Q: What is the target, and where does the binder sit?

A: It is UPF0125 protein F4X98_04180 from Gammaproteobacteria, possibly just one domain. The site combines a strand edge with nearby loops bearing hydrophobic and basic side chains. All structures and binding effects here are computed from modelled interfaces, not measured.

Q: The target sequence is: MKIELVHTDADGTRTACVDVPVGTTVADAVAVSRFAGKGAAAFAVYGRPVRHDRILEEGDRVELLSELLVDPKDARRMRAVHQGSGKETPMKRGAK

The starting 68-residue minibinder is: SPNELPQVFYARFRLPGSPDLFEVRGYRDNGRYLIMVTVKGRLFVAFSDELTLDRARAVAEEAEKRLQ

Backbone model:
Amino acid sequence: MKIELVHTDADGTRTACVDVPVGTTVADAVAVSRFAGKGAAAFAVYGRPVRHDRILEEGDRVELLSELLVDPKDARRMRAVHQGSGKETPMKRGAK
Amino acid sequence: SPNELPQVFYARFRLPGSPDLFEVRGYRDNGRYLIMVTVKGRLFVAFSDELTLDRARAVAEEAEKRLQ
Repeated sequence: MKIELVHTDADGTRTACVDVPVGTTVADAVAVSRFAGKGAAAFAVYGRPVRHDRILEEGDRVELLSELLVDPKDARRMRAVHQGSGKETPMKRGAK
Repeated sequence: SPNELPQVFYARFRLPGSPDLFEVRGYRDNGRYLIMVTVKGRLFVAFSDELTLDRARAVAEEAEKRLQ
């Protein structure tokens, strides 16, 4: 059966197509693709996260998701500002 | 499906100074949370020990930096 794999990073979106046996899981399909060893943080099928052992169906499109690294120090500063009275919007960050 | 992560959180919002609509879903994942952000047709994920509106906003802010 044919499975499409999609991975997006800073360099762009890459796709691969693999032909695998019926009963192949998400993890198995990734392992035989050019994305093997990419260390995806999660997988999605049709916009929903799935476990690595999800059995795939013909024509499934698997999205390999990379982890955003949210700085705990910035999150802590946001909480401290909220303690102060809410003078600034809690969503204002970046340049200041 | 028994192989899909259960959704336990949902929020939609805009960040200050941004016209983009952020959709944030939280899922239970083996004693922690997977936070998924959808914005401008892109999907982003983060893992967290907590699932609050403040954490959802922090993840959305990081996703916004990746929108080029």

What does the first trial, L43P/L53D, do to this binder?

A: Predicted affinity is higher, making this the current lead. In the binder's fourth strand, L43 only grazed the target, whereas proline rests against target T8 and L65. The pose shifts, and binder V45 gains a backbone hydrogen bond with target S66. Helix position 53 has no steady contact either way. Better strand pairing may help, but neither change is isolated.

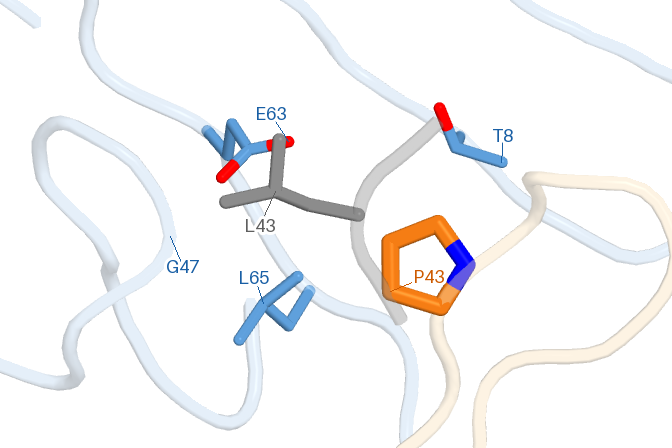
L43P near target T8, G47, E63 and L65, with the old side chain gray, the new one orange and target residues blue. The close-ups each come from a single predicted structure, whose polar contacts are dashed; only those that persist from model to model count as bonds in the text.

Q: What about N30S/P43E?

A: Predicted binding is greatly reduced, with no reliable pose. Loop residue N30 only brushed target R51, while P43 met target T8 and L65. A carboxylate may suit that leucine and nearby target E63 poorly, though N30S could contribute.

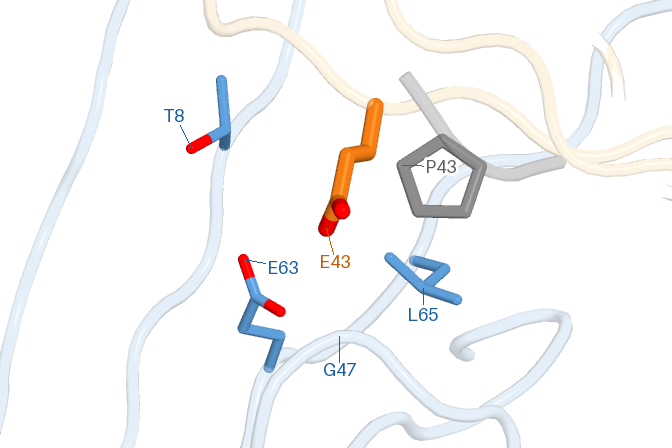
P43E beside target T8, G47, E63 and L65.

Q: And E4L/K65R?

A: The pair is predicted to impair binding. Loop position 4 still touches target R48, but loses its complementary charge, a possible cause. Helix position 65 goes from grazing target D74 to no steady contact.

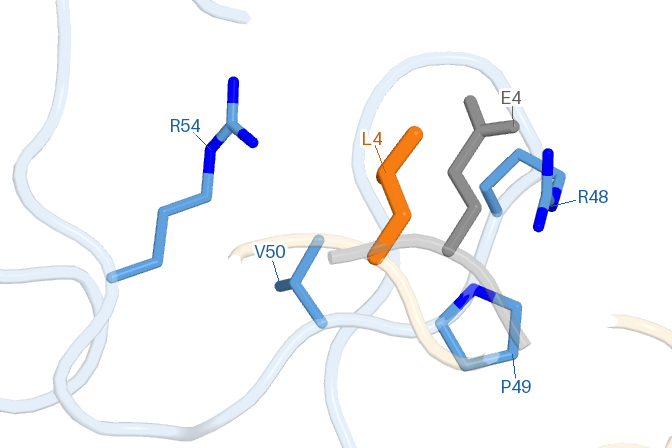
E4L with target R48, P49, V50 and R54.

Q: What does P43M do alone?

A: Predicted binding is unchanged, so P43 stays. Methionine keeps target L65 and trades target T8 for E63, suggesting that proline's ring is not essential.

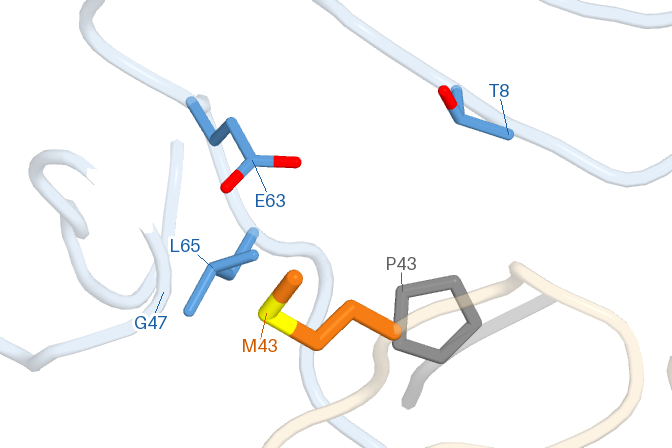
P43M near target T8, G47, E63 and L65.

Q: How does L5P/A63P fare?

A: Predicted affinity is lower, and the pose shifts. Loop residue P5 still meets target P49 and R51 but cannot donate a backbone hydrogen bond, and the one to target P49 disappears. P63 sits closer against target L68, yet proline may strain the binder's helix. Either change could be responsible.

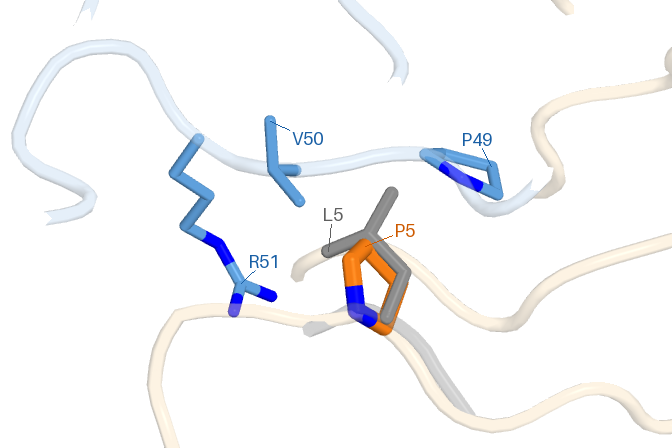
L5P by target P49, V50 and R51, with the old binder overlaid on the new pose.

Q: What about E4R/A58L?

A: This is expected to be a weaker binder. R4 puts positive charge beside target R48. In the helix, A58 fitted against target A75, whereas leucine merely skims target V70. Repulsion and poorer fit are both plausible.

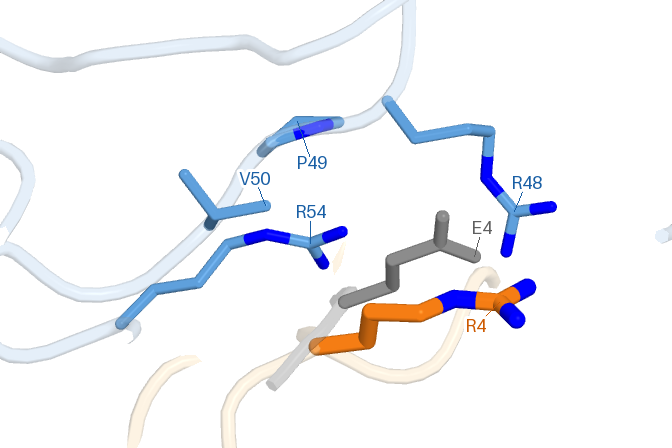
E4R alongside target R48, P49, V50 and R54.

Q: And Y10W/Y27K?

A: Predicted affinity is far lower, and no dependable pose emerges. Y10, in the first strand, had no steady contact; Y27, in the second, lay against target P49. Lysine removes an aromatic partner for proline and adds charge near target arginines, but the tryptophan may also matter.

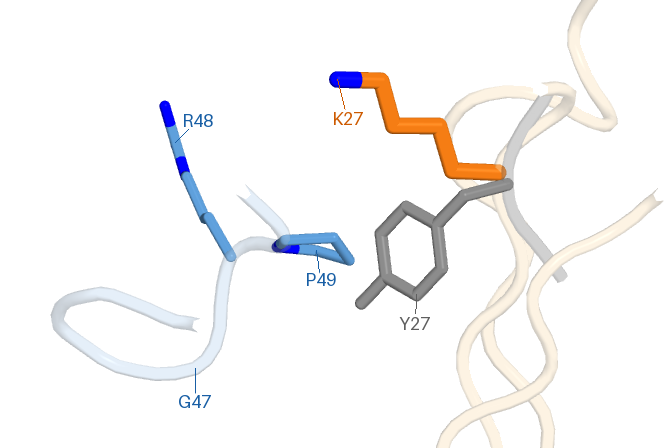
Y27K near target G47, R48 and P49.

Q: What happens with L5F?

A: Predicted binding is greatly improved, and this becomes the current lead. Phenylalanine keeps target P49 and R51 and adds V50, so its broad ring probably covers this patch better. Elsewhere, binder E61 reaches target M78, and binder R66 hydrogen-bonds to target E67's backbone. The backbone bond to target P49 disappears here too, so losing it need not be costly.

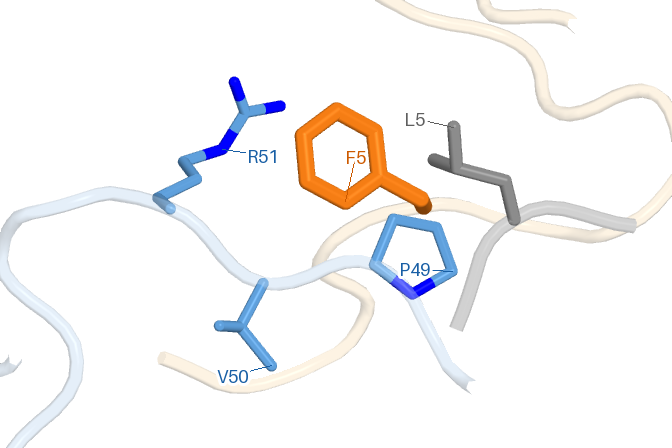
L5F with target P49, V50 and R51.

Q: And R14F?

A: Predicted binding is reduced. This loop arginine only brushed target T89, and phenylalanine finds no steady partner. However, binder Q7, Y10 and R12 lose contacts with target K96 and K92, suggesting an indirect disturbance of the target's tail.

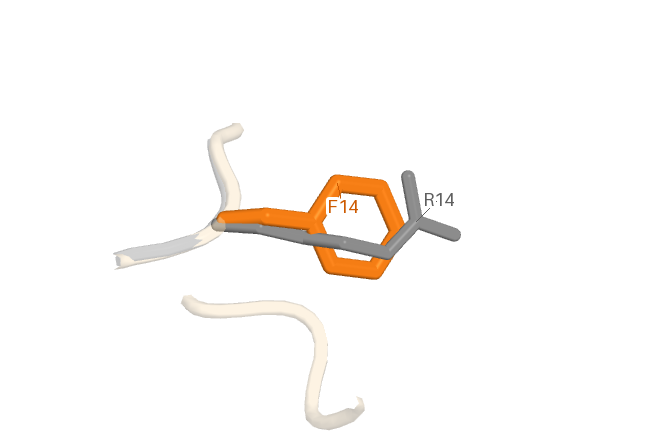
R14F, with the old binder overlaid on the new pose and no target residue close enough to draw.

Q: What about R55T/R66L, both in the helix?

A: This is expected to be a stronger binder, and it takes over as the current lead. L66 gives up the hydrogen bond to target E67 but keeps target L68 and adds A10, a nonpolar setting suited to leucine. Position 55 loses a faint contact with target P72. Binder M36 and A63 also gain hydrophobic contacts. Better packing is a plausible reason, though the changes' shares are unknown.

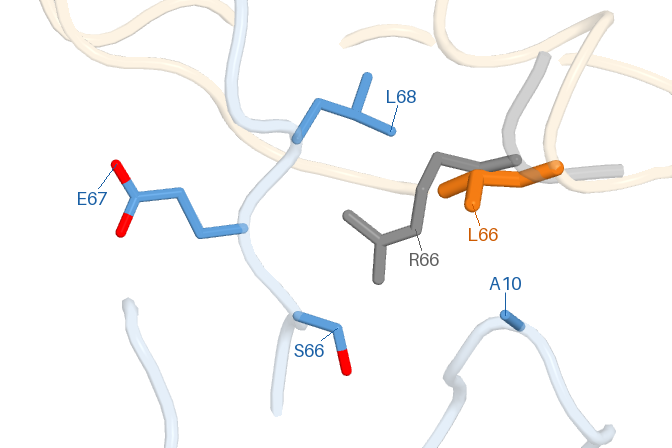
R66L beside target A10, S66, E67 and L68.

Q: How does M36L/D54E compare?

A: Predicted affinity is about the same, so neither is kept. In the third strand, L36 retains target L65 but loses A44 and G47. Helix residue E54 loses aspartate's salt bridge with target R79 and only grazes target H82. These losses appear tolerable.

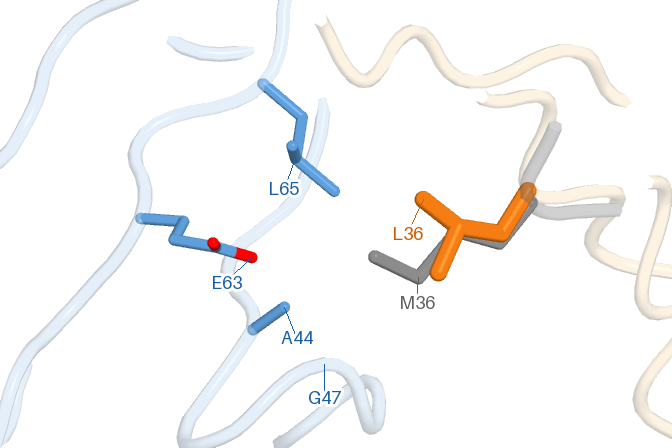
M36L among target A44, G47, E63 and L65.

Q: And S48Y?

A: Predicted binding is essentially unchanged, and S48 stays. This fourth-strand serine had no steady contact; tyrosine reaches target P72 and A75 and hydrogen-bonds to the former's backbone. The contacts do not explain why this brings no gain.

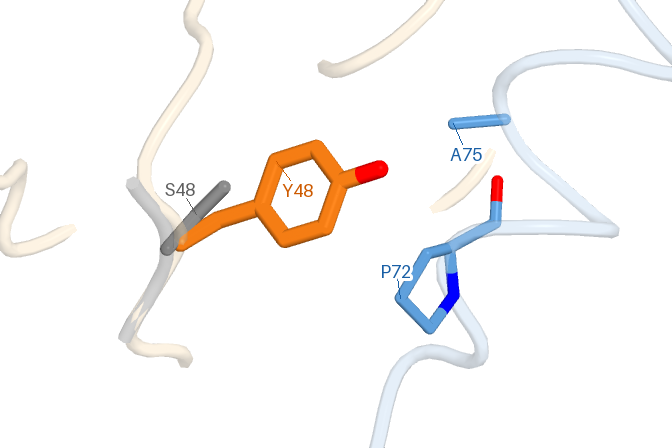
S48Y with target P72 and A75.

Q: What about E62D?

A: Predicted affinity holds level, and the change is not kept. The shorter helix side chain retains target L68 but loses V70. Other contacts fade too, including binder D54's salt bridge, again apparently dispensable.

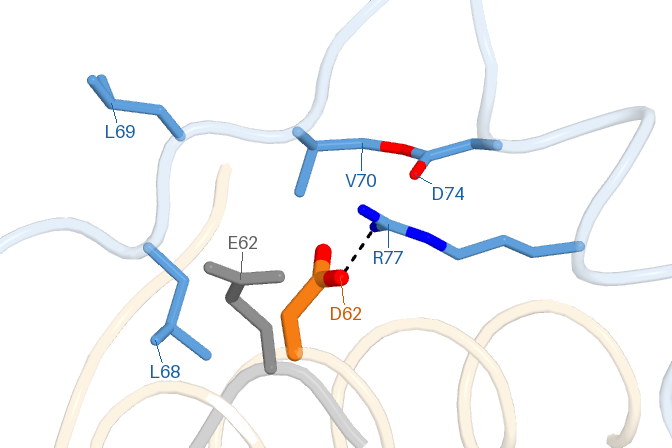
E62D near target L68, L69, V70, D74 and R77.

Q: And A11D/F44D?

A: These are predicted to impair binding, and the pose shifts. First-strand position 11 loses target M91, while fourth-strand position 44 keeps target L68 but loses T8 and D9. Binder F9, R12 and F13 also lose contacts with the target's tail. Aspartate probably suits these packing positions poorly, though neither is tested alone.

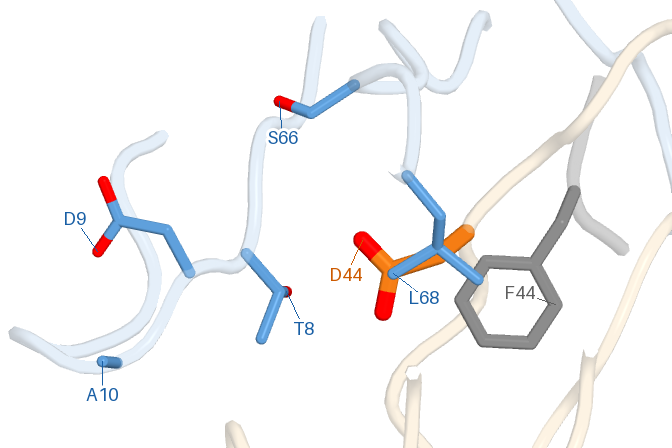
F44D by target T8, D9, A10, S66 and L68.

Q: What does P2R do?

A: Predicted binding is unchanged, so P2 stays. This terminal loop position swaps a glancing contact with target R51 for one with target R54. A new salt bridge between binder E50 and target R76 brings no evident benefit.

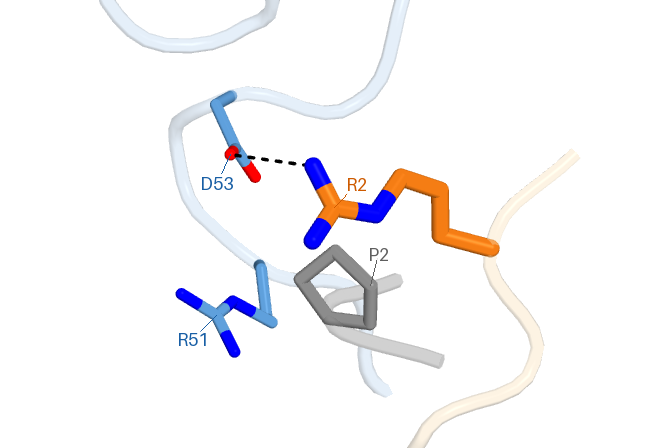
P2R near target R51 and D53, with the old binder overlaid on the new pose.

Q: What about D53S/R57N?

A: Predicted affinity is lower. In the current lead, both helix residues touch target M91; binder D53 also forms a salt bridge with target R93, and binder R57 hydrogen-bonds to target T89's backbone. In the shifted pose, S53 makes only faint contacts and N57 engages target R76, R77 and M78. The binder's first strand loses tail contacts too, which the new ones apparently fail to replace.

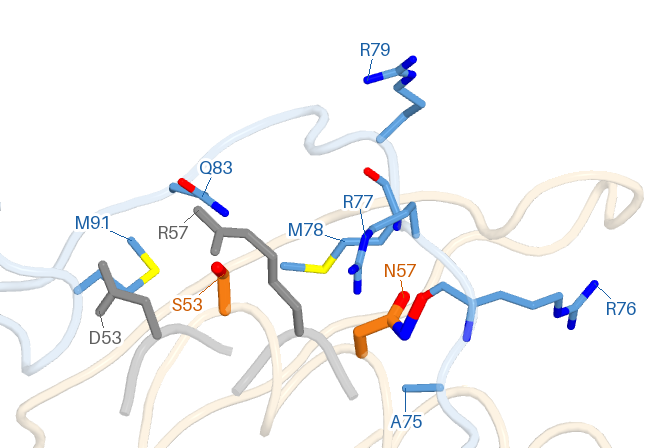
D53S/R57N with target A75, R76, R77, M78, R79, Q83 and M91.

Q: And P2E?

A: Predicted binding stays about the same, so the change is dropped. Glutamate loses proline's light touch on target R51 and finds no steady partner. With both charges tolerated, this position seems peripheral.

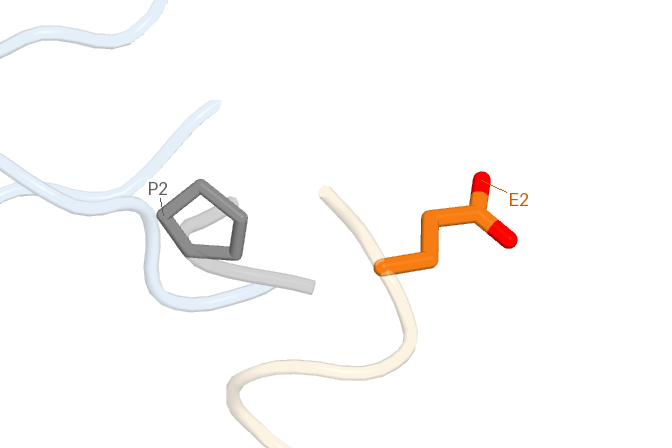
P2E, with the old binder overlaid on the new pose and no target residue near enough to show.

Q: Which design is best overall?

A: The one carrying L5F/L43P/L53D/R55T/R66L. Its modelled interface is confident, and its predicted affinity is far higher than at the start.

Its sequence is: SPNEFPQVFYARFRLPGSPDLFEVRGYRDNGRYLIMVTVKGRPFVAFSDELTDDTARAVAEEAEKLLQ

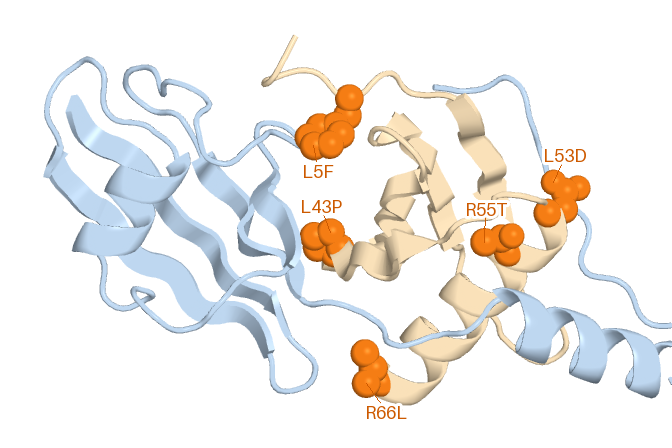
The final complex, with the target pale blue, the binder pale orange and side chains differing from the start as orange spheres.

Q: What does this target want from a binder?

A: The predictions most clearly favor a broad aromatic at binder position 5, covering target P49, V50 and R51, with binder Y27 alongside. Binder V45 pairs its backbone with target S66 and L68. Around it, the favored pattern is nonpolar: proline or methionine at 43 against target L65, and binder F44 and L66 against target L68.

The target's tail appears to suit nonpolar binder A11 and F13 at target M91, an acid at binder 53 facing target R93, and binder R57 reaching target T89. Binder R14 seems to help indirectly.

The predictions argue against acids at binder 11, 43 and 44, lysine at 27, proline at 5 or 63, and replacing the acid at 4, although all these warnings come from paired changes.